# Substitutions in a minibinder against a bacterial FHA domain-containing protein

The surface covered by the binder, on a bacterial FHA domain-containing protein, combined loops rich in arginine and lysine with helices bearing aromatic and aliphatic side chains. The 91-residue minibinder faced it mainly with its second and third helices. All structures and outcomes were computed, and none was measured.

Target sequence: MAKLIFDYPFMEKEYILDKDEIYIGRLATNDLSIPDYKIFKKLPVTTQKELLNLLTKVSRRHAKITFKNGKYYIQDIGTKGVGSKYGTYVNEIKLEVKKEYPLSPGDRIRFGSVECIFED

Starting binder sequence: DIPEKIKKAFIDFIEELKEIAKEEGVDVEKSLNEIKSEFEDVVKNVDLDELELLLEISYLIVEIEEIFRRNRRARRRFRRRLRRFLRRIFR

Backbone model:
């Protein structure tokens, strides 16, 4: 089953893509929140403060991953359809807002300043 | 209720900044009102706990700091009020 691999103290290492639509963003109401608030709140306060600059670059509703026709797609969405403030990138190429982009195993995805690797 | 106290404190902080801007002759009331409205929309539509709320406020403070960048006296007064506000909401 496909997954996203993170290497940050505020995230689980693996997130399993077990739904047809996964909303990703800073709000806890996303399917995948960045940070994972259960983990983030257990970090020392000094560490939380150090991470604020990085975390504030993830939009409230940053991106969406969809599974359809046997393939995974990623889409930058942002609030109110205008796209994320700091962008969504695949292999350092900035995605167009609301345009679906097919994911391949090993793709490096970045949500503002936070990145992960897509594995299938 | 800590999240409600933090929300009120941030709104009060924005209103204080409007007074500072008026006193220093800095025409930024529209920008500050837009930030206030953005905050109100988020907290109206999403039930944020304390840490989520603090992260949201941290994001908006970055935008507010840019607003005051060009006027040294207004910027100094903004930073003094910001320190007071942060002491109140961060433990």
């Amino acid at each position: 089953m496909a997954k996203l691999i993170f290497d940050y103290p505020f995230m689980e290492k693996e997130y399993i893509l077990d739904k047809d639509e996964i909303y990703i963003g800073r709000l806890a109401t996303n399917d995948l929140s960045i940070p994972d608030y259960k983990i983030f709140k257990k970090l020392p306060v000094t560490t939380q403060k150090e991470l604020l600059n990085l975390l504030t670059k993830v939009s409230r509703r940053h991106a969406k991953i969809t599974f359809k026709n046997g393939k995974y797609y990623i889409q930058d969405i942002g609030t109110k359809g205008v796209g994320s403030k700091y962008g969504t990138y695949v292999n350092e190429i900035k995605l167009e807002v609301k345009k679906e982009y097919p994911l391949s195993p090993g793709d490096r995805i970045r949500f503002g300043s936070v990145e992960c690797i897509f594995e299938d | 209720d800590i999240p409600e106290k933090i929300k009120k404190a941030f709104i009060d902080f924005i209103e204080e900044l409007k007074e500072i801007a008026k006193e220093e002759g800095v025409d930024v009331e529209k920008s500050l009102n837009e930030i206030k409205s953005e905050f109100e929309d988020v907290v109206k539509n999403v039930d944020l706990d304390e840490l989520e709320l603090l992260l949201e406020i941290s994001y908006l403070i970055v935008e507010i700091e840019e607003i005051f960048r060009r006027n040294r006296r207004a910027r100094r007064r903004f930073r003094r009020r910001l320190r007071r506000f942060l002491r109140r909401i961060f433990r």

Each mutant was made from, and compared with, the best design so far, called the baseline. All substitutions were in the binder.

Mutant 1. L to I at position 51 altered a helix 3 residue that lay against target F40 and K41. Predicted binding was flat relative to the baseline, and the substitution was not kept. Isoleucine retained both neighbours and added target Y37, while binder S58 reached target L52. Exchanging similarly sized aliphatic groups apparently mattered little.

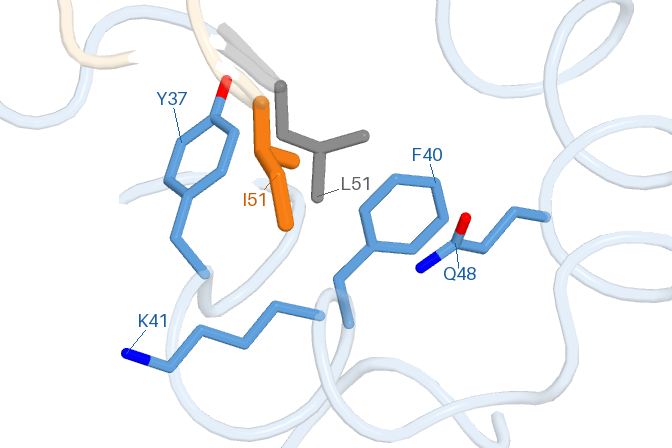
L to I at position 51 beside target Y37, F40 and K41, with the old side chain gray, the new one orange and target residues blue. In every panel, a dashed line is a polar contact in that particular model; some don't hold up in repeat predictions, and the text doesn't count them.

Mutant 2. E to D at position 38 was combined with E to M at position 52. In helix 2, E38 had formed a salt bridge with target R60; in helix 3, E52 had rested on target Y37. This binder was predicted to grip the target worse and was dropped. It could not be placed reliably. The shorter aspartate may have reached R60 poorly, but neither substitution was isolated.

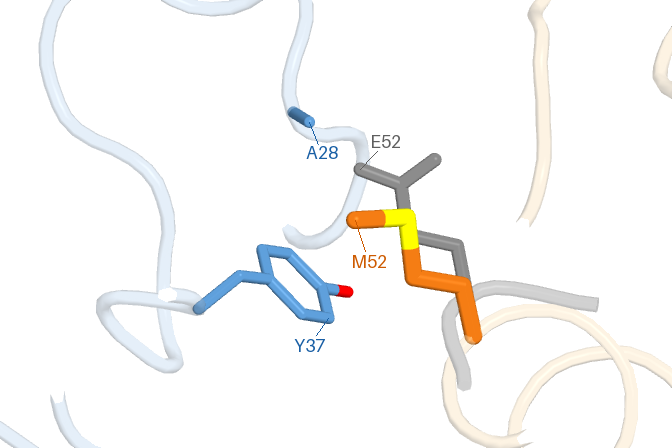
E to M at position 52, with target A28 and Y37.

Mutant 3. E to M at position 56 replaced a helix 3 glutamate that bridged target R26 and R60. In the model, the binder held the target less firmly, and the baseline stood. Its position on the target was uncertain, plausibly because neutral methionine could not pair with the arginines.

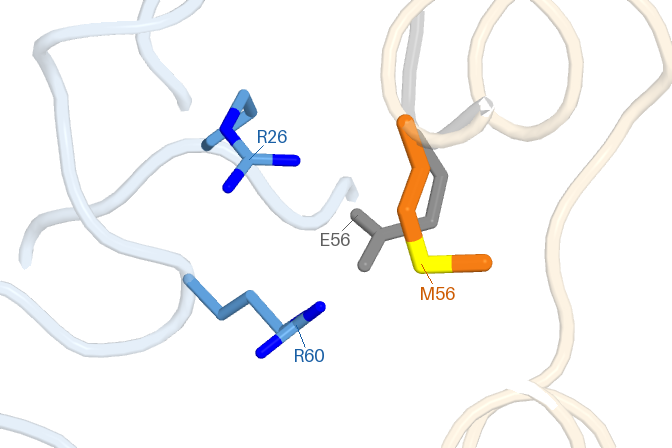
E to M at position 56, overlaid on the baseline pose, with target R26 and R60.

Mutant 4. V to I at position 42 enlarged a helix 2 residue touching target R60. Predicted binding was on par with the baseline, so valine stayed. Isoleucine made the same contact, suggesting that the extra carbon was tolerated but added little.

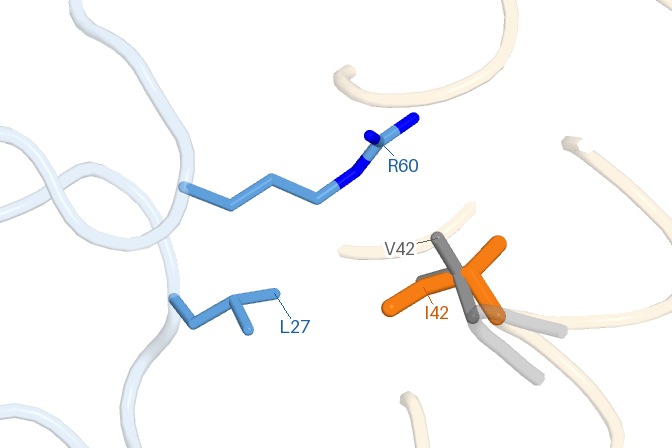
V to I at position 42, with target L27 and R60.

Mutant 5. E to Q at position 38 neutralized a partner of target R60, while D to E at position 41 lengthened a helix 2 residue with no consistent target contact. The mutant was expected to bind less tightly and was discarded. No dependable binding mode emerged. Loss of the salt bridge was a likely cause, although position 41 could have contributed.

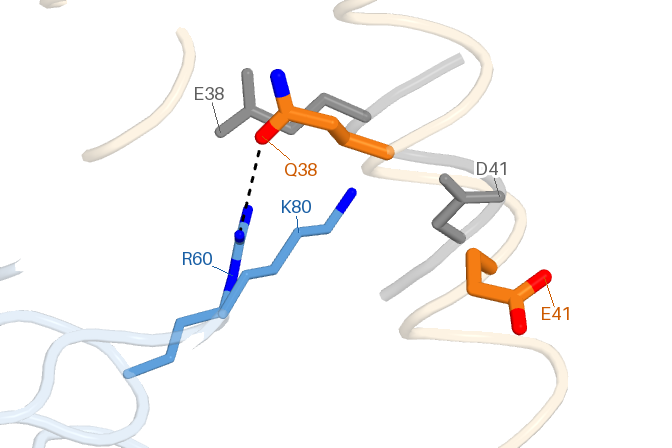
E to Q at position 38 and D to E at position 41, with target R60 and K80.

Mutant 6. E to N at position 52 changed the residue resting on target Y37. Computed binding went down, and the baseline was retained. The complex was too uncertain to assign contacts. Short, polar asparagine may have offered the aromatic ring less nonpolar surface than the stem of glutamate had.

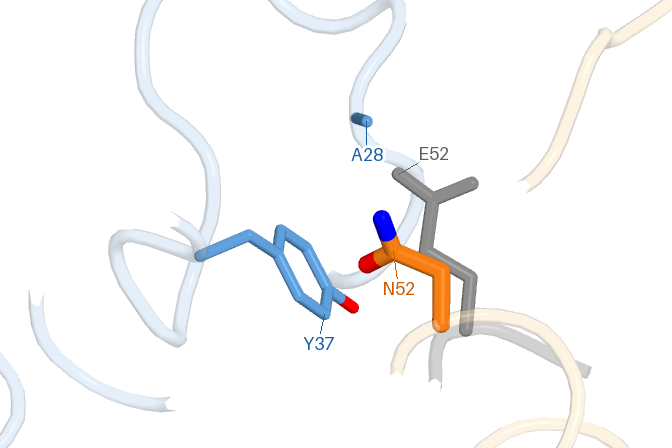
E to N at position 52, with target A28 and Y37.

Mutant 7. S to L at position 58 was paired with L to D at position 60, both in helix 3. S58 had only grazed target L52 and T56, and L60 had grazed target R60. The predicted grip improved, and this mutant became the baseline. L58 settled against target L52, and D60 formed a salt bridge with target R60. Binder E56 also reached target L27, while binder L55 lost contact with target R26 and L55. Both new residues suited their neighbours chemically, so either could have driven the gain.

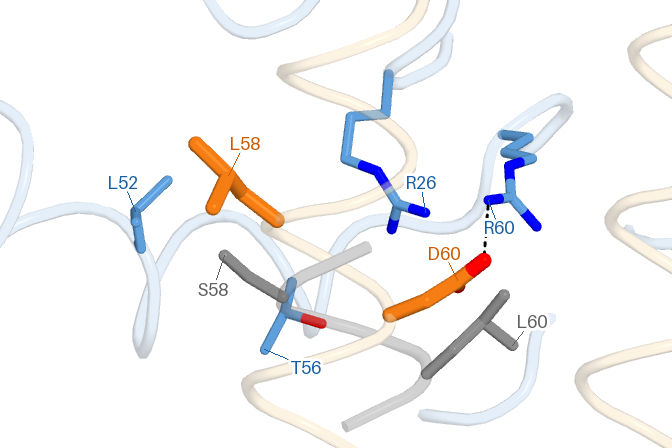
S to L at position 58 and L to D at position 60, with target L52, T56 and R60.

Mutant 8. E to W at position 56 and E to N at position 63 replaced helix 3 acids that paired, respectively, with target R26 and R60 and with target K85. The modelled binder held the target far less firmly and was set aside. Its placement was unreliable. Lost charge pairing probably contributed, as might the bulk of tryptophan.

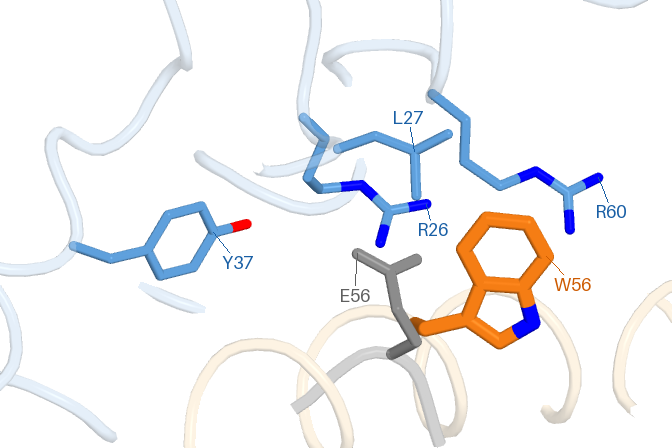
E to W at position 56, with target R26, L27, Y37 and R60.

Mutant 9. E to Q at position 38 was combined with Y to Q at position 59. E38 had paired with target R60 and hydrogen-bonded to T79. Y59, in helix 3, had lain against target R26, L52 and T56 and hydrogen-bonded to Y37. Predicted binding was far inferior to the baseline, and neither substitution was kept. The model gave no trustworthy arrangement. Losing the charge, the aromatic ring or both could explain the decline.

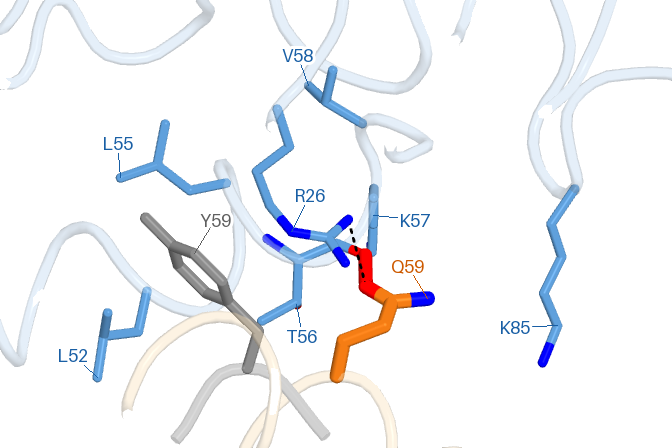
Y to Q at position 59, with target R26, L52, L55 and T56.

Mutant 10. L to W at position 51 enlarged a residue that, in this baseline, touched target K41. The mutant was expected to bind more tightly and became the baseline. Tryptophan contacted target Y37 as well as K41, although binder E52 drew away from target A28. Because isoleucine had also reached Y37 without benefit, the broad indole surface probably mattered more than the contact alone.

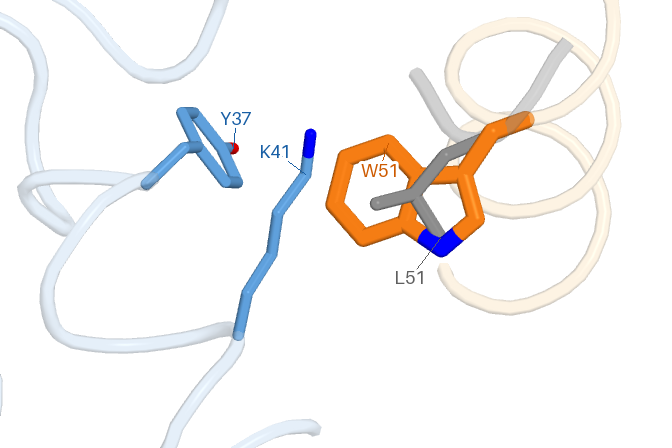
L to W at position 51, with target Y37 and K41.

Mutant 11. E to H at position 38 changed a residue contacting target R60 and T79, and W to Y at position 51 changed the ring lying against target Y37 and K41. Predicted binding fell sharply, and the baseline stood. H38 only brushed R60 and lost the hydrogen bond to T79. Y51 kept K41 and hydrogen-bonded to target Q48, but left Y37. The new bond apparently could not offset the losses at the two sites.

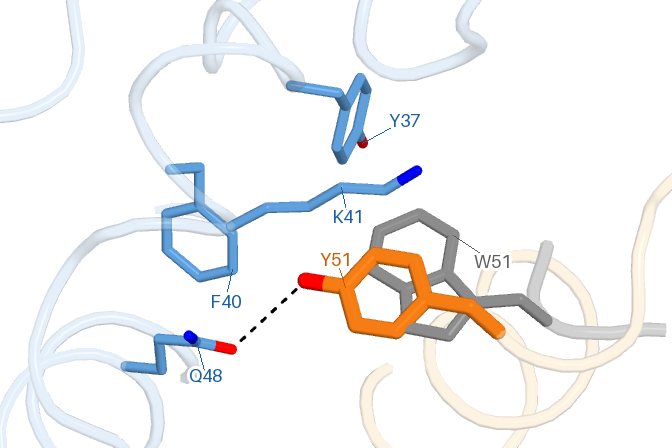
W to Y at position 51, with target Y37, F40, K41 and Q48.

Mutant 12. P to Q at position 3 altered a helix 1 residue without stable target contact. Y to F at position 59 removed the hydroxyl from a ring that hydrogen-bonded to target Y37 and touched R26, L52, L55 and T56. This binder was predicted to grip better, and both substitutions were carried forward. F59 preserved the packing without the hydrogen bond, and Q3 gained no steady contact. A less polar ring may have suited this patch, but the contacts did not explain the gain or exclude a role for Q3.

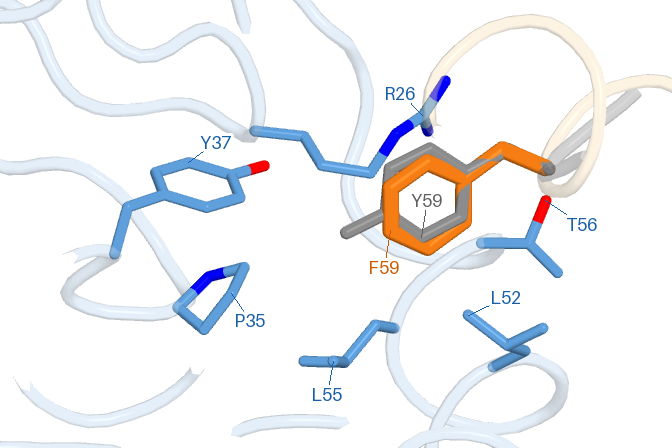
Y to F at position 59, with target R26, Y37, L52, L55 and T56.

Mutant 13. E to D at position 56 shortened the acid that bridged target R26 and R60 and made a backbone hydrogen bond with R60. The computed hold on the target was less firm, so glutamate stayed. Aspartate kept the salt bridges but lost the hydrogen bond. Binder D41 gained contact with target K80, whereas binder E38 lost packing against target R60 and binder V62 left target T56. Reach therefore seemed to matter as well as charge.

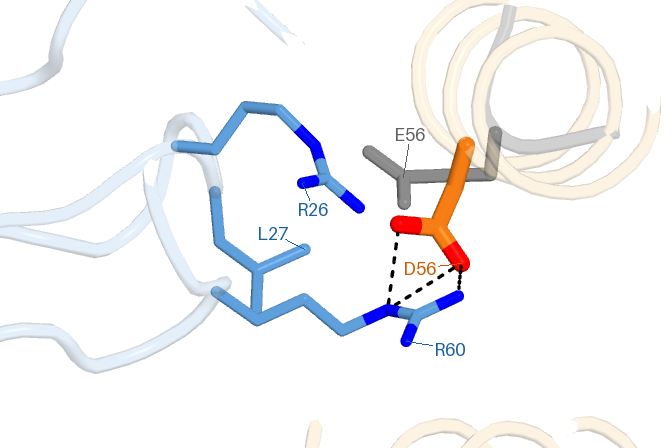
E to D at position 56, with target R26, L27 and R60.

Mutant 14. E to Y at position 56 put an aromatic ring in place of the same partner of target R26 and R60. Modelled binding was far inferior, and the substitution was dropped. Tyrosine lay against target L27 and Y37 and hydrogen-bonded to the A28 backbone. The arginine salt bridges disappeared, and binder V42 left target R60. The new contacts appeared to be a poor exchange for charge pairing.

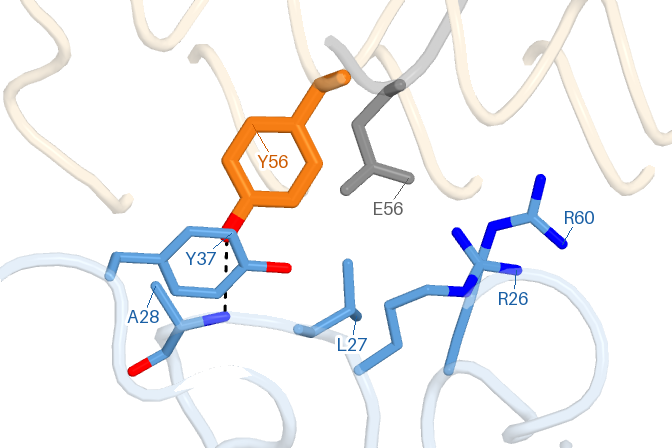
E to Y at position 56, with target R26, L27, A28, Y37 and R60.

Mutant 15. E to L at position 52 replaced a residue that now only skimmed target A28. The mutant was expected to bind more tightly and became the baseline. Leucine packed against target A28 and Y37, suggesting a preference for nonpolar surface there. This agreed with the asparagine result; methionine had been tested only alongside a substitution at position 38.

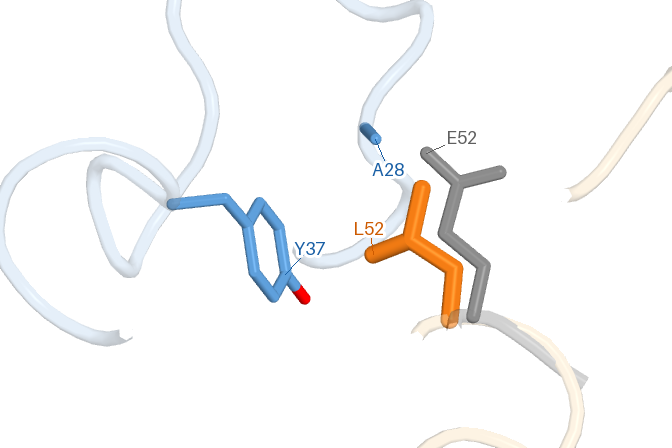
E to L at position 52, with target A28 and Y37.

Mutant 16. E to L at position 38 was combined with D to N at position 41. E38 had paired with target R60 and hydrogen-bonded to T79, and D41 had formed a salt bridge with target K80. Predicted binding dropped steeply, and the baseline was retained. No reliable complex was obtained. Stripping these acids from helix 2 probably weakened its attraction to the basic loops, though their separate shares were unknown.

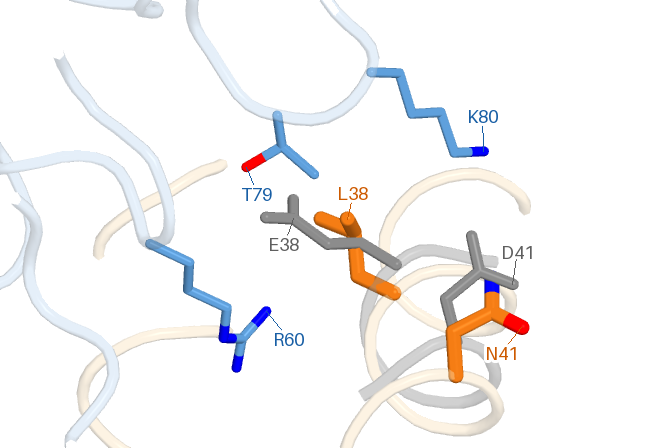
E to L at position 38 and D to N at position 41, overlaid on the baseline pose, with target R60, T79 and K80.

The best design was mutant 15, which carried Q3, W51, L52, L58, F59 and D60. It was predicted to bind far better than the starting design, and its interface was modelled with confidence.

Final binder sequence: DIQEKIKKAFIDFIEELKEIAKEEGVDVEKSLNEIKSEFEDVVKNVDLDEWLLLLEILFDIVEIEEIFRRNRRARRRFRRRLRRFLRRIFR

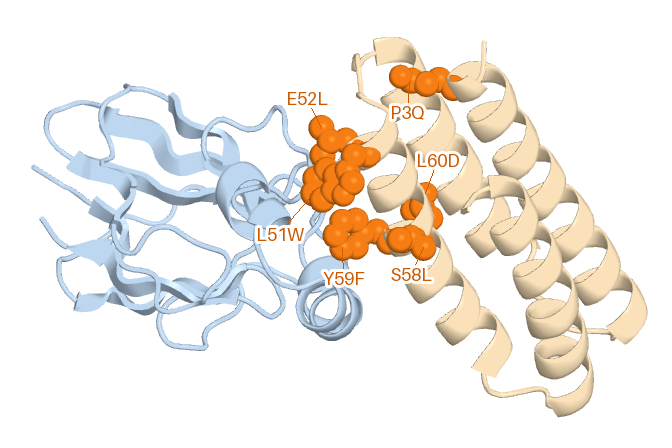
The final complex, with the target pale blue, the binder pale orange and side chains that differ from the start as orange spheres.

The predictions favored acidic side chains facing the target's basic loops. Binder E56 bridged target R26 and R60, with E38 and D60 also pairing with R60. Binder D41 and E63 paired with target K80 and K85, respectively, although neither was tested alone.

Elsewhere, the predictions favored nonpolar packing: tryptophan at position 51 against target Y37, F40 and K41, leucine at 52 against target A28 and Y37, and a ring at 59 against target R26, L52, L55 and T56. Binder V42, L55 and V62 added further packing. L58 arrived together with D60 and was not among the final contacts, so its value remained uncertain.

The substitutions to avoid, by these predictions, were shortening or neutralizing E56 and placing asparagine at position 52. Every mutant that replaced E38 also fared worse, as did the one with glutamine at position 59, though each carried a second substitution.